A phenylalanine sits in a short loop between two helices of a NifU family SUF system FeS assembly protein from Lactobacillaceae, amid a patch of mostly greasy side chains. This protein is our target, and the binder is a nanobody. Every structure and binding effect described here is computed rather than measured.

The target sequence: MVLDHAQHPHHKGEISQVTQKVTLHNPSCGDDIQVFICVAQNQISEISFEGQGCTISQASASMMTDVLQGNSVSQALSQCEAFFALTMGKAIAENQKEALGDAAVLGSLAEFPMRIKCATLAWHAAKMALEGTLK

The starting nanobody: QVQLVESGGRLVQTGGSLRLSCAASGDTSSIYDMGWFRQAPGKEREFVAAINWISGNTYYADSVAGRFTISRDNAKNTVALQMNSLKPEDTAIYYCAALVLNTEGYFYIYWGQGTQVTVSS

The two are predicted to dock like this:
Amino acid sequence: MVLDHAQHPHHKGEISQVTQKVTLHNPSCGDDIQVFICVAQNQISEISFEGQGCTISQASASMMTDVLQGNSVSQALSQCEAFFALTMGKAIAENQKEALGDAAVLGSLAEFPMRIKCATLAWHAAKMALEGTLK
Amino acid sequence: QVQLVESGGRLVQTGGSLRLSCAASGDTSSIYDMGWFRQAPGKEREFVAAINWISGNTYYADSVAGRFTISRDNAKNTVALQMNSLKPEDTAIYYCAALVLNTEGYFYIYWGQGTQVTVSS
Repeated sequence: MVLDHAQHPHHKGEISQVTQKVTLHNPSCGDDIQVFICVAQNQISEISFEGQGCTISQASASMMTDVLQGNSVSQALSQCEAFFALTMGKAIAENQKEALGDAAVLGSLAEFPMRIKCATLAWHAAKMALEGTLK
Repeated sequence: QVQLVESGGRLVQTGGSLRLSCAASGDTSSIYDMGWFRQAPGKEREFVAAINWISGNTYYADSVAGRFTISRDNAKNTVALQMNSLKPEDTAIYYCAALVLNTEGYFYIYWGQGTQVTVSS
């Protein structure tokens, strides 16, 4: 699952109509992640990522695009917050965990804290991009 | 399942050096990172250093950067921590840790039993 997302990423590449683009860098891992979103009718019509990084950051970015695609901006922001809570070892509701799909497996990284930045980088970029659509 | 055995902890004087070693056994083919954590009496366990098993990239806590060096020997499934310029504040039980990515895509962390390092003034 993690290896499949890293080796065969979902939604990797630029998109044709970009509402918001955010680039974040994680100096601890050397990761660079760009997130592109297109918002139409208050929903994420397209989401993708580009960049380079470790297996964890690339897999997490791929999983993030699957989770957020097609959701409303408010639902997507809530999903990002659930993911942050999960990776910090905080309890989340079972329906929140189910909504995270494949990304829920990354919750086990809470015990290895130096990897939390790798796991959350794309989700932080997505959150910033989504917040930018509300201005 | 991964088993980790630390060695090398002992009493050293301030300013001294010490090398810790950790041997991994069992299902080691899925190791993603190996690293070191430490726990002083009455404190939470804290990250010290880690190394990615494939790339060799290293990561250090700010408190040890420039003084400690982590290295790996993939052929022997070992990781070592070279600790230089030791301070009394480095006194702790040092735990080896392995972050494993299994074939189902789950991360697991395995811990060793710990080795005591004591830095005297």

Numbering runs sequentially along each chain, without an antibody scheme. Each step mutates the best design so far, the incumbent. The first incumbent is the starting nanobody, which has no reliable modelled placement on the target.

## Step 1: Gly105

What does glutamate do in place of Gly105, in the nanobody's CDR3? Predicted affinity stays about level. The mutation adds a charge and restricts a flexible backbone, but neither version settles on the target, so there are no contacts to interpret. The starting design stays.

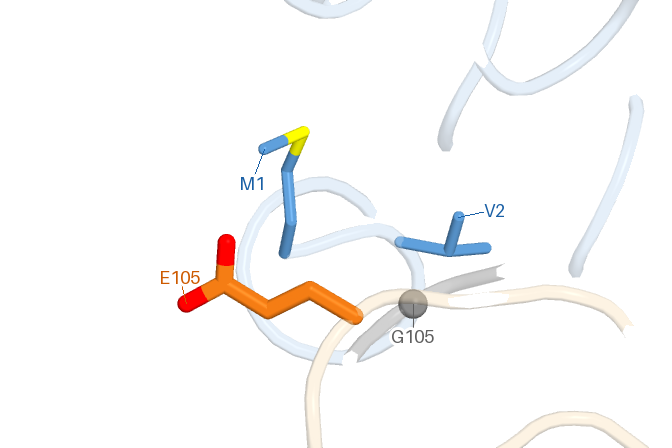
Glutamate in place of Gly105 near target Met1 and Val2, with the old side chain gray, the new one orange and target residues blue. Dashes in these pictures mark polar contacts in a single prediction; the text counts only contacts that most of the models share.

## Step 2: Leu99 and Tyr106

How does CDR3 fare with glutamine in place of Leu99 and arginine in place of Tyr106? The pair ranks lower and is dropped. Both mutations make the loop more polar, which may suit a greasy site poorly. With no dependable placement, though, contacts cannot explain the result.

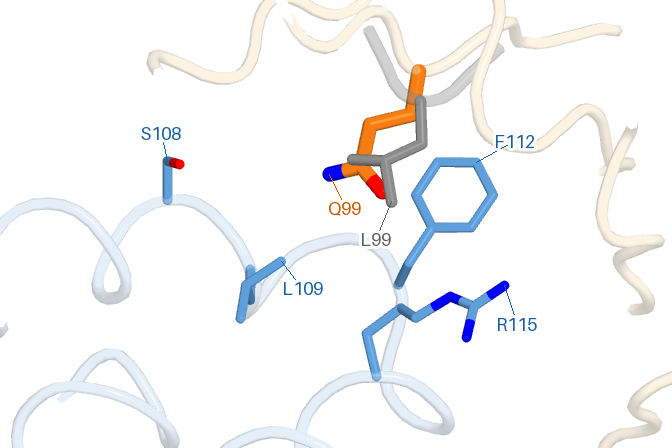
Glutamine in place of Leu99, with target Ser108, Leu109, Phe112 and Arg115.

## Step 3: Tyr59 and Gly105

What about glutamine in place of Tyr59, in CDR2, with isoleucine in place of Gly105? The computed effect is roughly neutral. One position loses a ring and the other gains a branched hydrophobe, yet the docking remains uncertain. Neither mutation is kept.

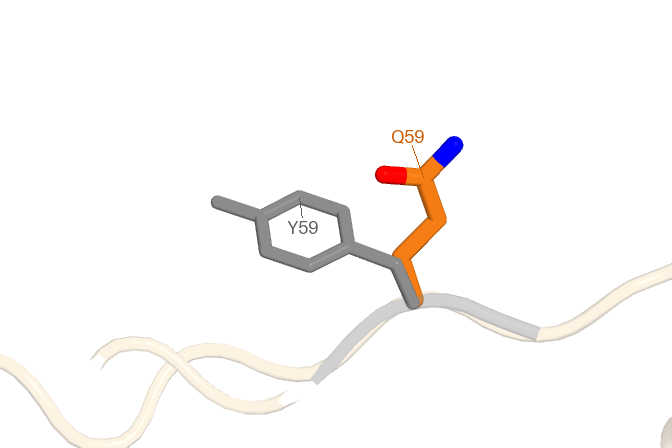
Glutamine in place of Tyr59, with the old binder laid onto the new pose and no target residue near enough to draw.

## Step 4: Tyr59 and Ile109

What happens with tryptophan in place of Tyr59 and valine in place of CDR3's Ile109? The modelled interaction gets stronger, and this becomes the incumbent.

The nanobody now has a credible position. Its Trp59 hydrogen-bonds to the backbone of target Ser28 and lies against Ser28, Cys29, Met114 and Arg115. A broad indole ring with an NH donor plausibly suits this mix of polar and greasy groups. The nanobody's Val109 meets target Glu111 and Phe112. This step cannot divide the credit between the mutations.

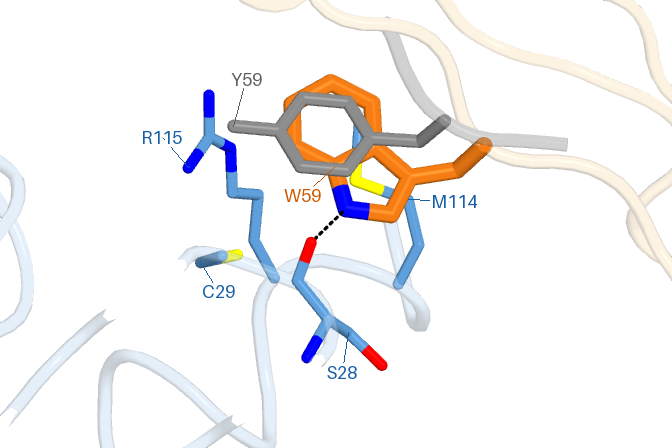
Tryptophan in place of Tyr59, with target Ser28, Cys29, Met114 and Arg115.

## Step 5: Phe107

How does leucine compare in place of Phe107, in CDR3? Predicted affinity increases, and the leucine is carried forward.

The phenylalanine touched target Val2, Ile56, Leu106 and Leu109. Leucine keeps only Leu109 among these, along with the backbone hydrogen bond to target Ser108. Elsewhere, the nanobody's Tyr32 gains a hydrogen bond to the backbone of target Thr55, and its Tyr106 reaches target Met1. The smaller side chain may let its neighbors settle closer.

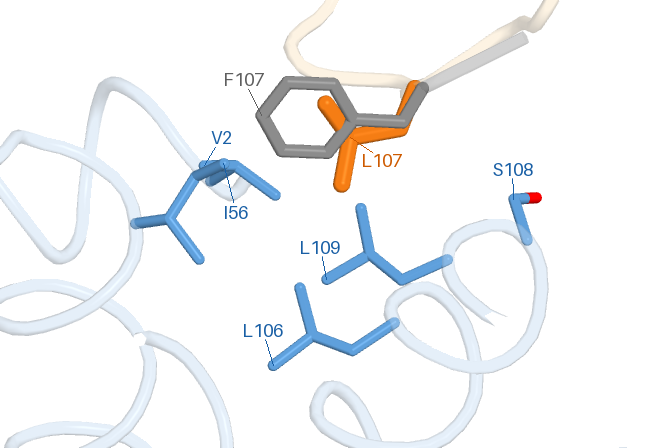
Leucine in place of Phe107, with target Val2, Ile56, Leu106, Ser108 and Leu109.

## Step 6: Leu99

What comes of tryptophan in place of Leu99? The mutation is computed to be strongly unfavorable and is discarded. The leucine nestled against target Leu109 and Phe112, whereas the tryptophan variant has no trustworthy placement. The likely reason is that the space is too tight for an indole.

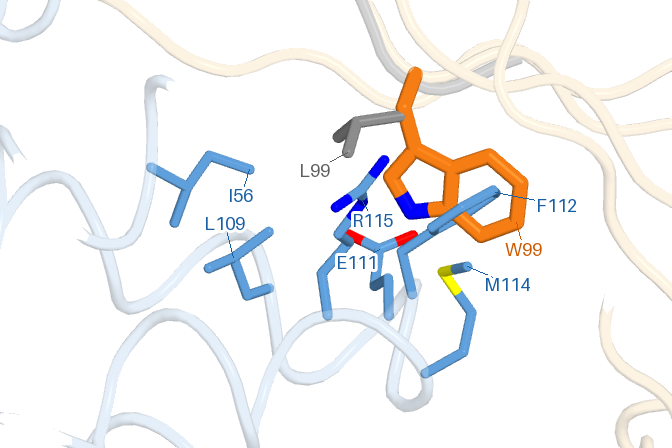
Tryptophan in place of Leu99, laid onto the earlier design's pose, with target Ile56, Leu109, Glu111, Phe112, Met114 and Arg115.

## Step 7: Thr103 and Tyr108

How does CDR3 respond to arginine in place of Thr103 and proline in place of Tyr108? The variant outperforms the incumbent in silico and replaces it.

The direct contacts explain little. Arginine only grazes target Leu3, as threonine did. Proline brushes target Ser108, where tyrosine had no consistent partner. The nanobody's framework Trp111 does gain contact with target Glu111. Proline might stiffen the loop in a useful shape, but neither mutation is tested alone.

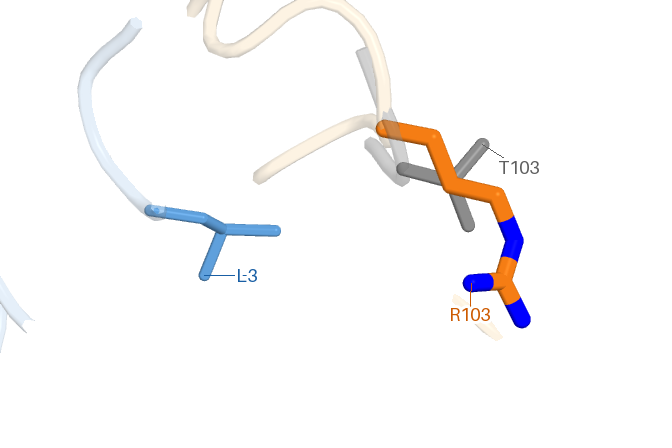
Arginine in place of Thr103, with target Leu3.

## Step 8: Asp33 and Gly35

In CDR1, what is the effect of asparagine in place of Asp33 and phenylalanine in place of Gly35? Predicted affinity decreases sharply, so the incumbent stays.

Asp33 rested against target Phe112 and formed a salt bridge with target Arg115, while Gly35 skimmed Phe112. The variant no longer docks convincingly. Losing the charge could be responsible, as could crowding by the new ring, or both.

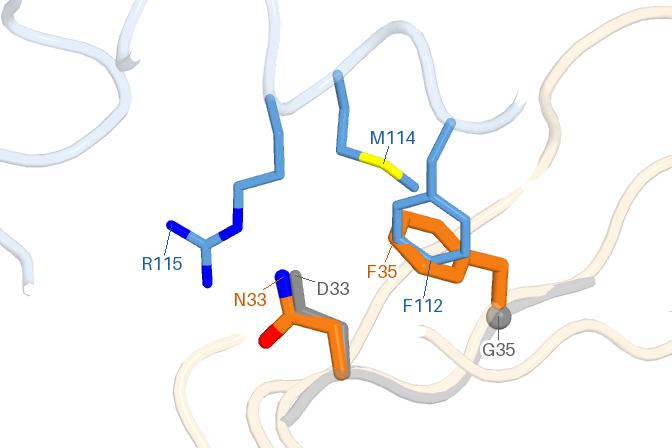
Asparagine in place of Asp33 and phenylalanine in place of Gly35, laid onto the earlier design's pose, with target Phe112, Met114 and Arg115.

## Step 9: Asn57

What does lysine do in place of Asn57, in CDR2? It is computed to be favorable and joins the incumbent.

Asparagine had no lasting contact with the target. The longer lysine hydrogen-bonds to the backbone of target Ser28, and the nanobody's Trp59 gains a hydrogen bond to that serine too. Framework Phe37 loses contact with target Met114, but a firmer hold on the Ser28 loop seems to outweigh that.

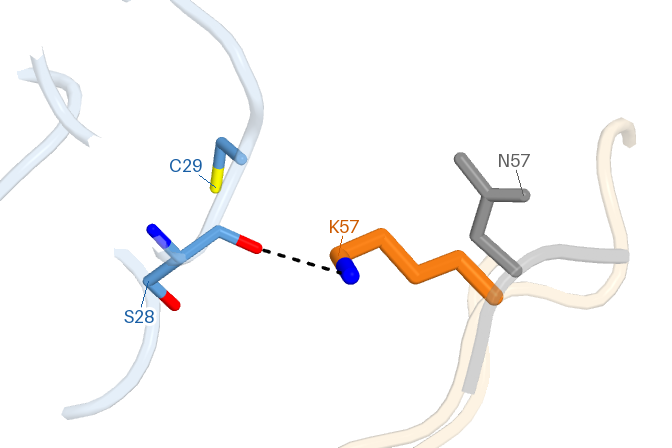
Lysine in place of Asn57, with target Ser28 and Cys29.

## Step 10: Glu104 and Tyr106

What follows from glycine in place of Glu104 and leucine in place of Tyr106, both in CDR3? The modelled interaction is about as strong as before, and the incumbent is retained.

Glu104's backbone hydrogen bond to the backbone of target Met1 fades to a light touch. The new leucine keeps tyrosine's contact with target Val105 but loses Met1, while the nanobody's Leu107 picks up contact with target Leu109. These shifts may cancel out.

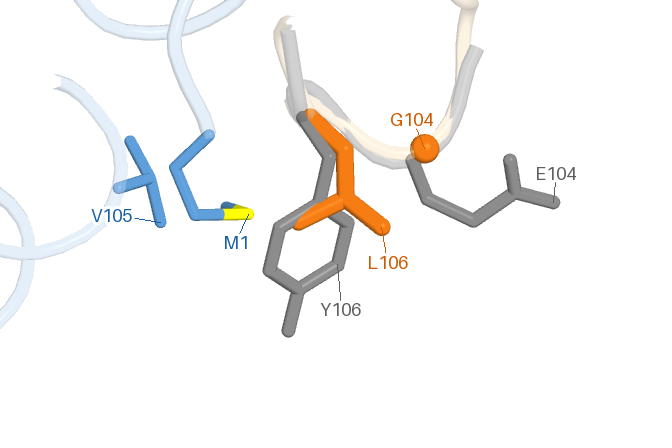
Leucine in place of Tyr106 and glycine in place of Glu104, with target Met1 and Val105.

## Step 11: Glu104

And glycine in place of Glu104 on its own? It ranks about even and is not adopted. Here the backbone hydrogen bond to target Met1 survives. That bond needs no side chain, so the glutamate's charge appears to contribute little.

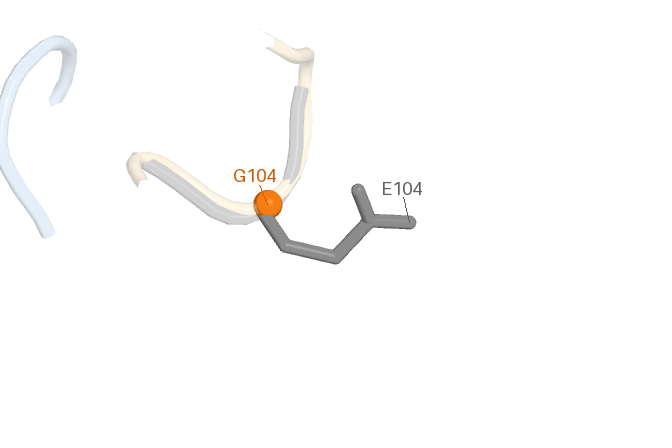
Glycine in place of Glu104, with no target residue close enough to draw.

## Step 12: Leu99

How does serine fare in place of Leu99? The modelled interaction gets much weaker, and leucine stays.

Serine still touches target Phe112 but loses target Leu109. The nanobody's Gly105 loses its backbone hydrogen bond to target Val2, and its Tyr106 leaves target Met1. Its Asp33, Phe37 and Phe47 shift their contacts along the target's Glu111 to Met114 stretch. Together with the tryptophan result, this suggests that position 99 needs a medium-sized hydrophobe to seat CDR3.

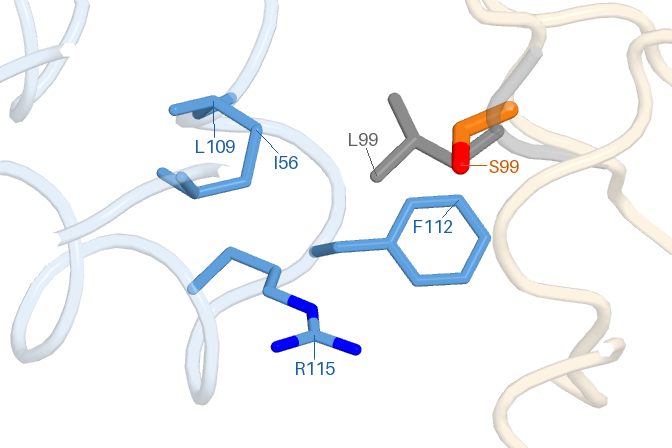
Serine in place of Leu99, with target Ile56, Leu109, Phe112 and Arg115.

## Step 13: Asp33

What happens with tyrosine in place of Asp33? The variant underperforms by a wide margin in silico and is set aside. Tyrosine cannot make the salt bridge to target Arg115, and the nanobody's placement becomes unreliable. Both replacements tried here remove the charge, which points to its importance, although tyrosine's bulk may also hurt.

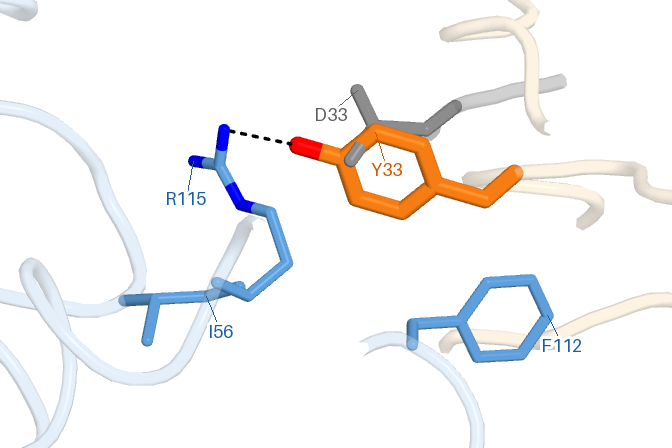
Tyrosine in place of Asp33, with target Ile56, Phe112 and Arg115.

## Step 14: Trp59

What if tyrosine returns in place of Trp59? Predicted affinity decreases, so tryptophan remains. Tyrosine keeps target Cys29 and Met114 but loses the hydrogen bond to Ser28 and the contact with Arg115. This single mutation supports a contribution from tryptophan itself, probably through its reach and its NH group.

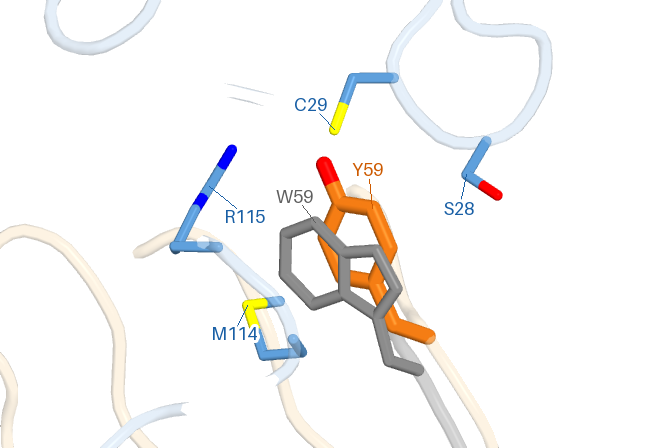
Tyrosine in place of Trp59, with target Ser28, Cys29, Met114 and Arg115.

## Step 15: Met34 and Glu104

What does valine in place of CDR1's Met34 do alongside glycine in place of Glu104? Predicted affinity is essentially unchanged, and the incumbent stands.

Valine, like methionine, only skims target Phe112. Gly104 keeps just a faint touch on target Met1. The nanobody's Leu101 gains contact with target Thr55, while its Trp59 loses the hydrogen bond to target Ser28, perhaps an even trade.

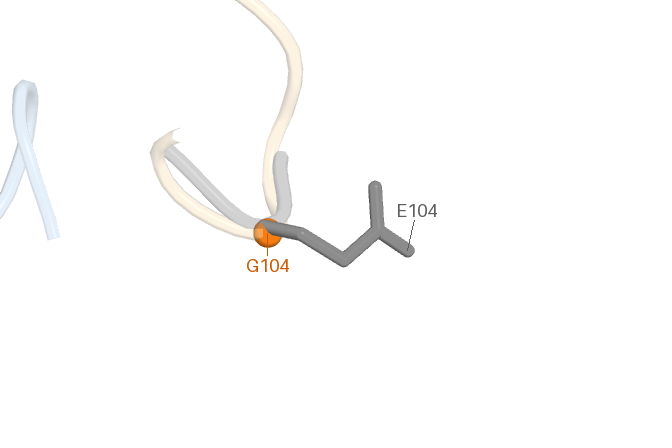
Glycine in place of Glu104, with no target residue within drawing range.

## What this target wants

The best design overall comes from step 9. It carries Lys57, Trp59, Arg103, Leu107, Pro108 and Val109, ranks far higher than the start, and has a confidently predicted interface.

Its sequence: QVQLVESGGRLVQTGGSLRLSCAASGDTSSIYDMGWFRQAPGKEREFVAAINWISGKTWYADSVAGRFTISRDNAKNTVALQMNSLKPEDTAIYYCAALVLNREGYLPVYWGQGTQVTVSS

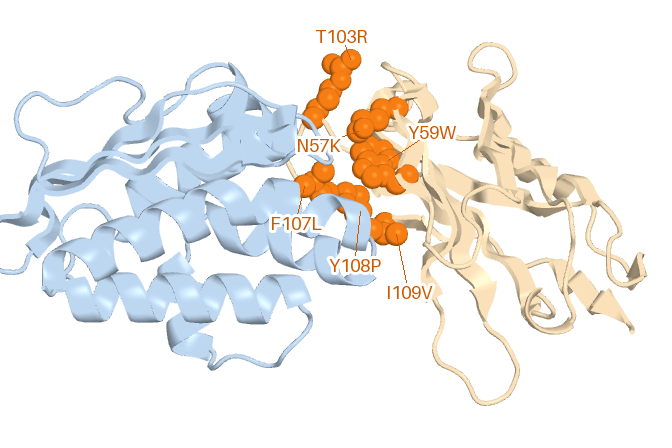
The whole final complex, with the target pale blue, the binder pale orange and side chains that differ from the start as orange spheres.

The predictions favor a snug hydrophobic surround for target Phe112, supplied by the nanobody's Leu99, Val109 and Phe37, with Phe47 and Ala50 covering target Met114. Beside that patch, they favor a small acidic residue at nanobody position 33 to pair with target Arg115. At the target's Ser28 loop, they favor hydrogen-bond donors with reach: lysine at nanobody position 57 and tryptophan at 59.

The nanobody's Tyr32 bonds to the backbone of target Thr55, and CDR3 holds the target's N-terminus through backbone hydrogen bonds from positions 104 and 105. The modelled interface prefers leucine to phenylalanine at nanobody position 107 and tolerates the changes tried at 34 and 104. The mutations to avoid, by these predictions, are those that put a much larger or a small polar side chain at position 99, remove the charge at 33, or shrink the ring at 59.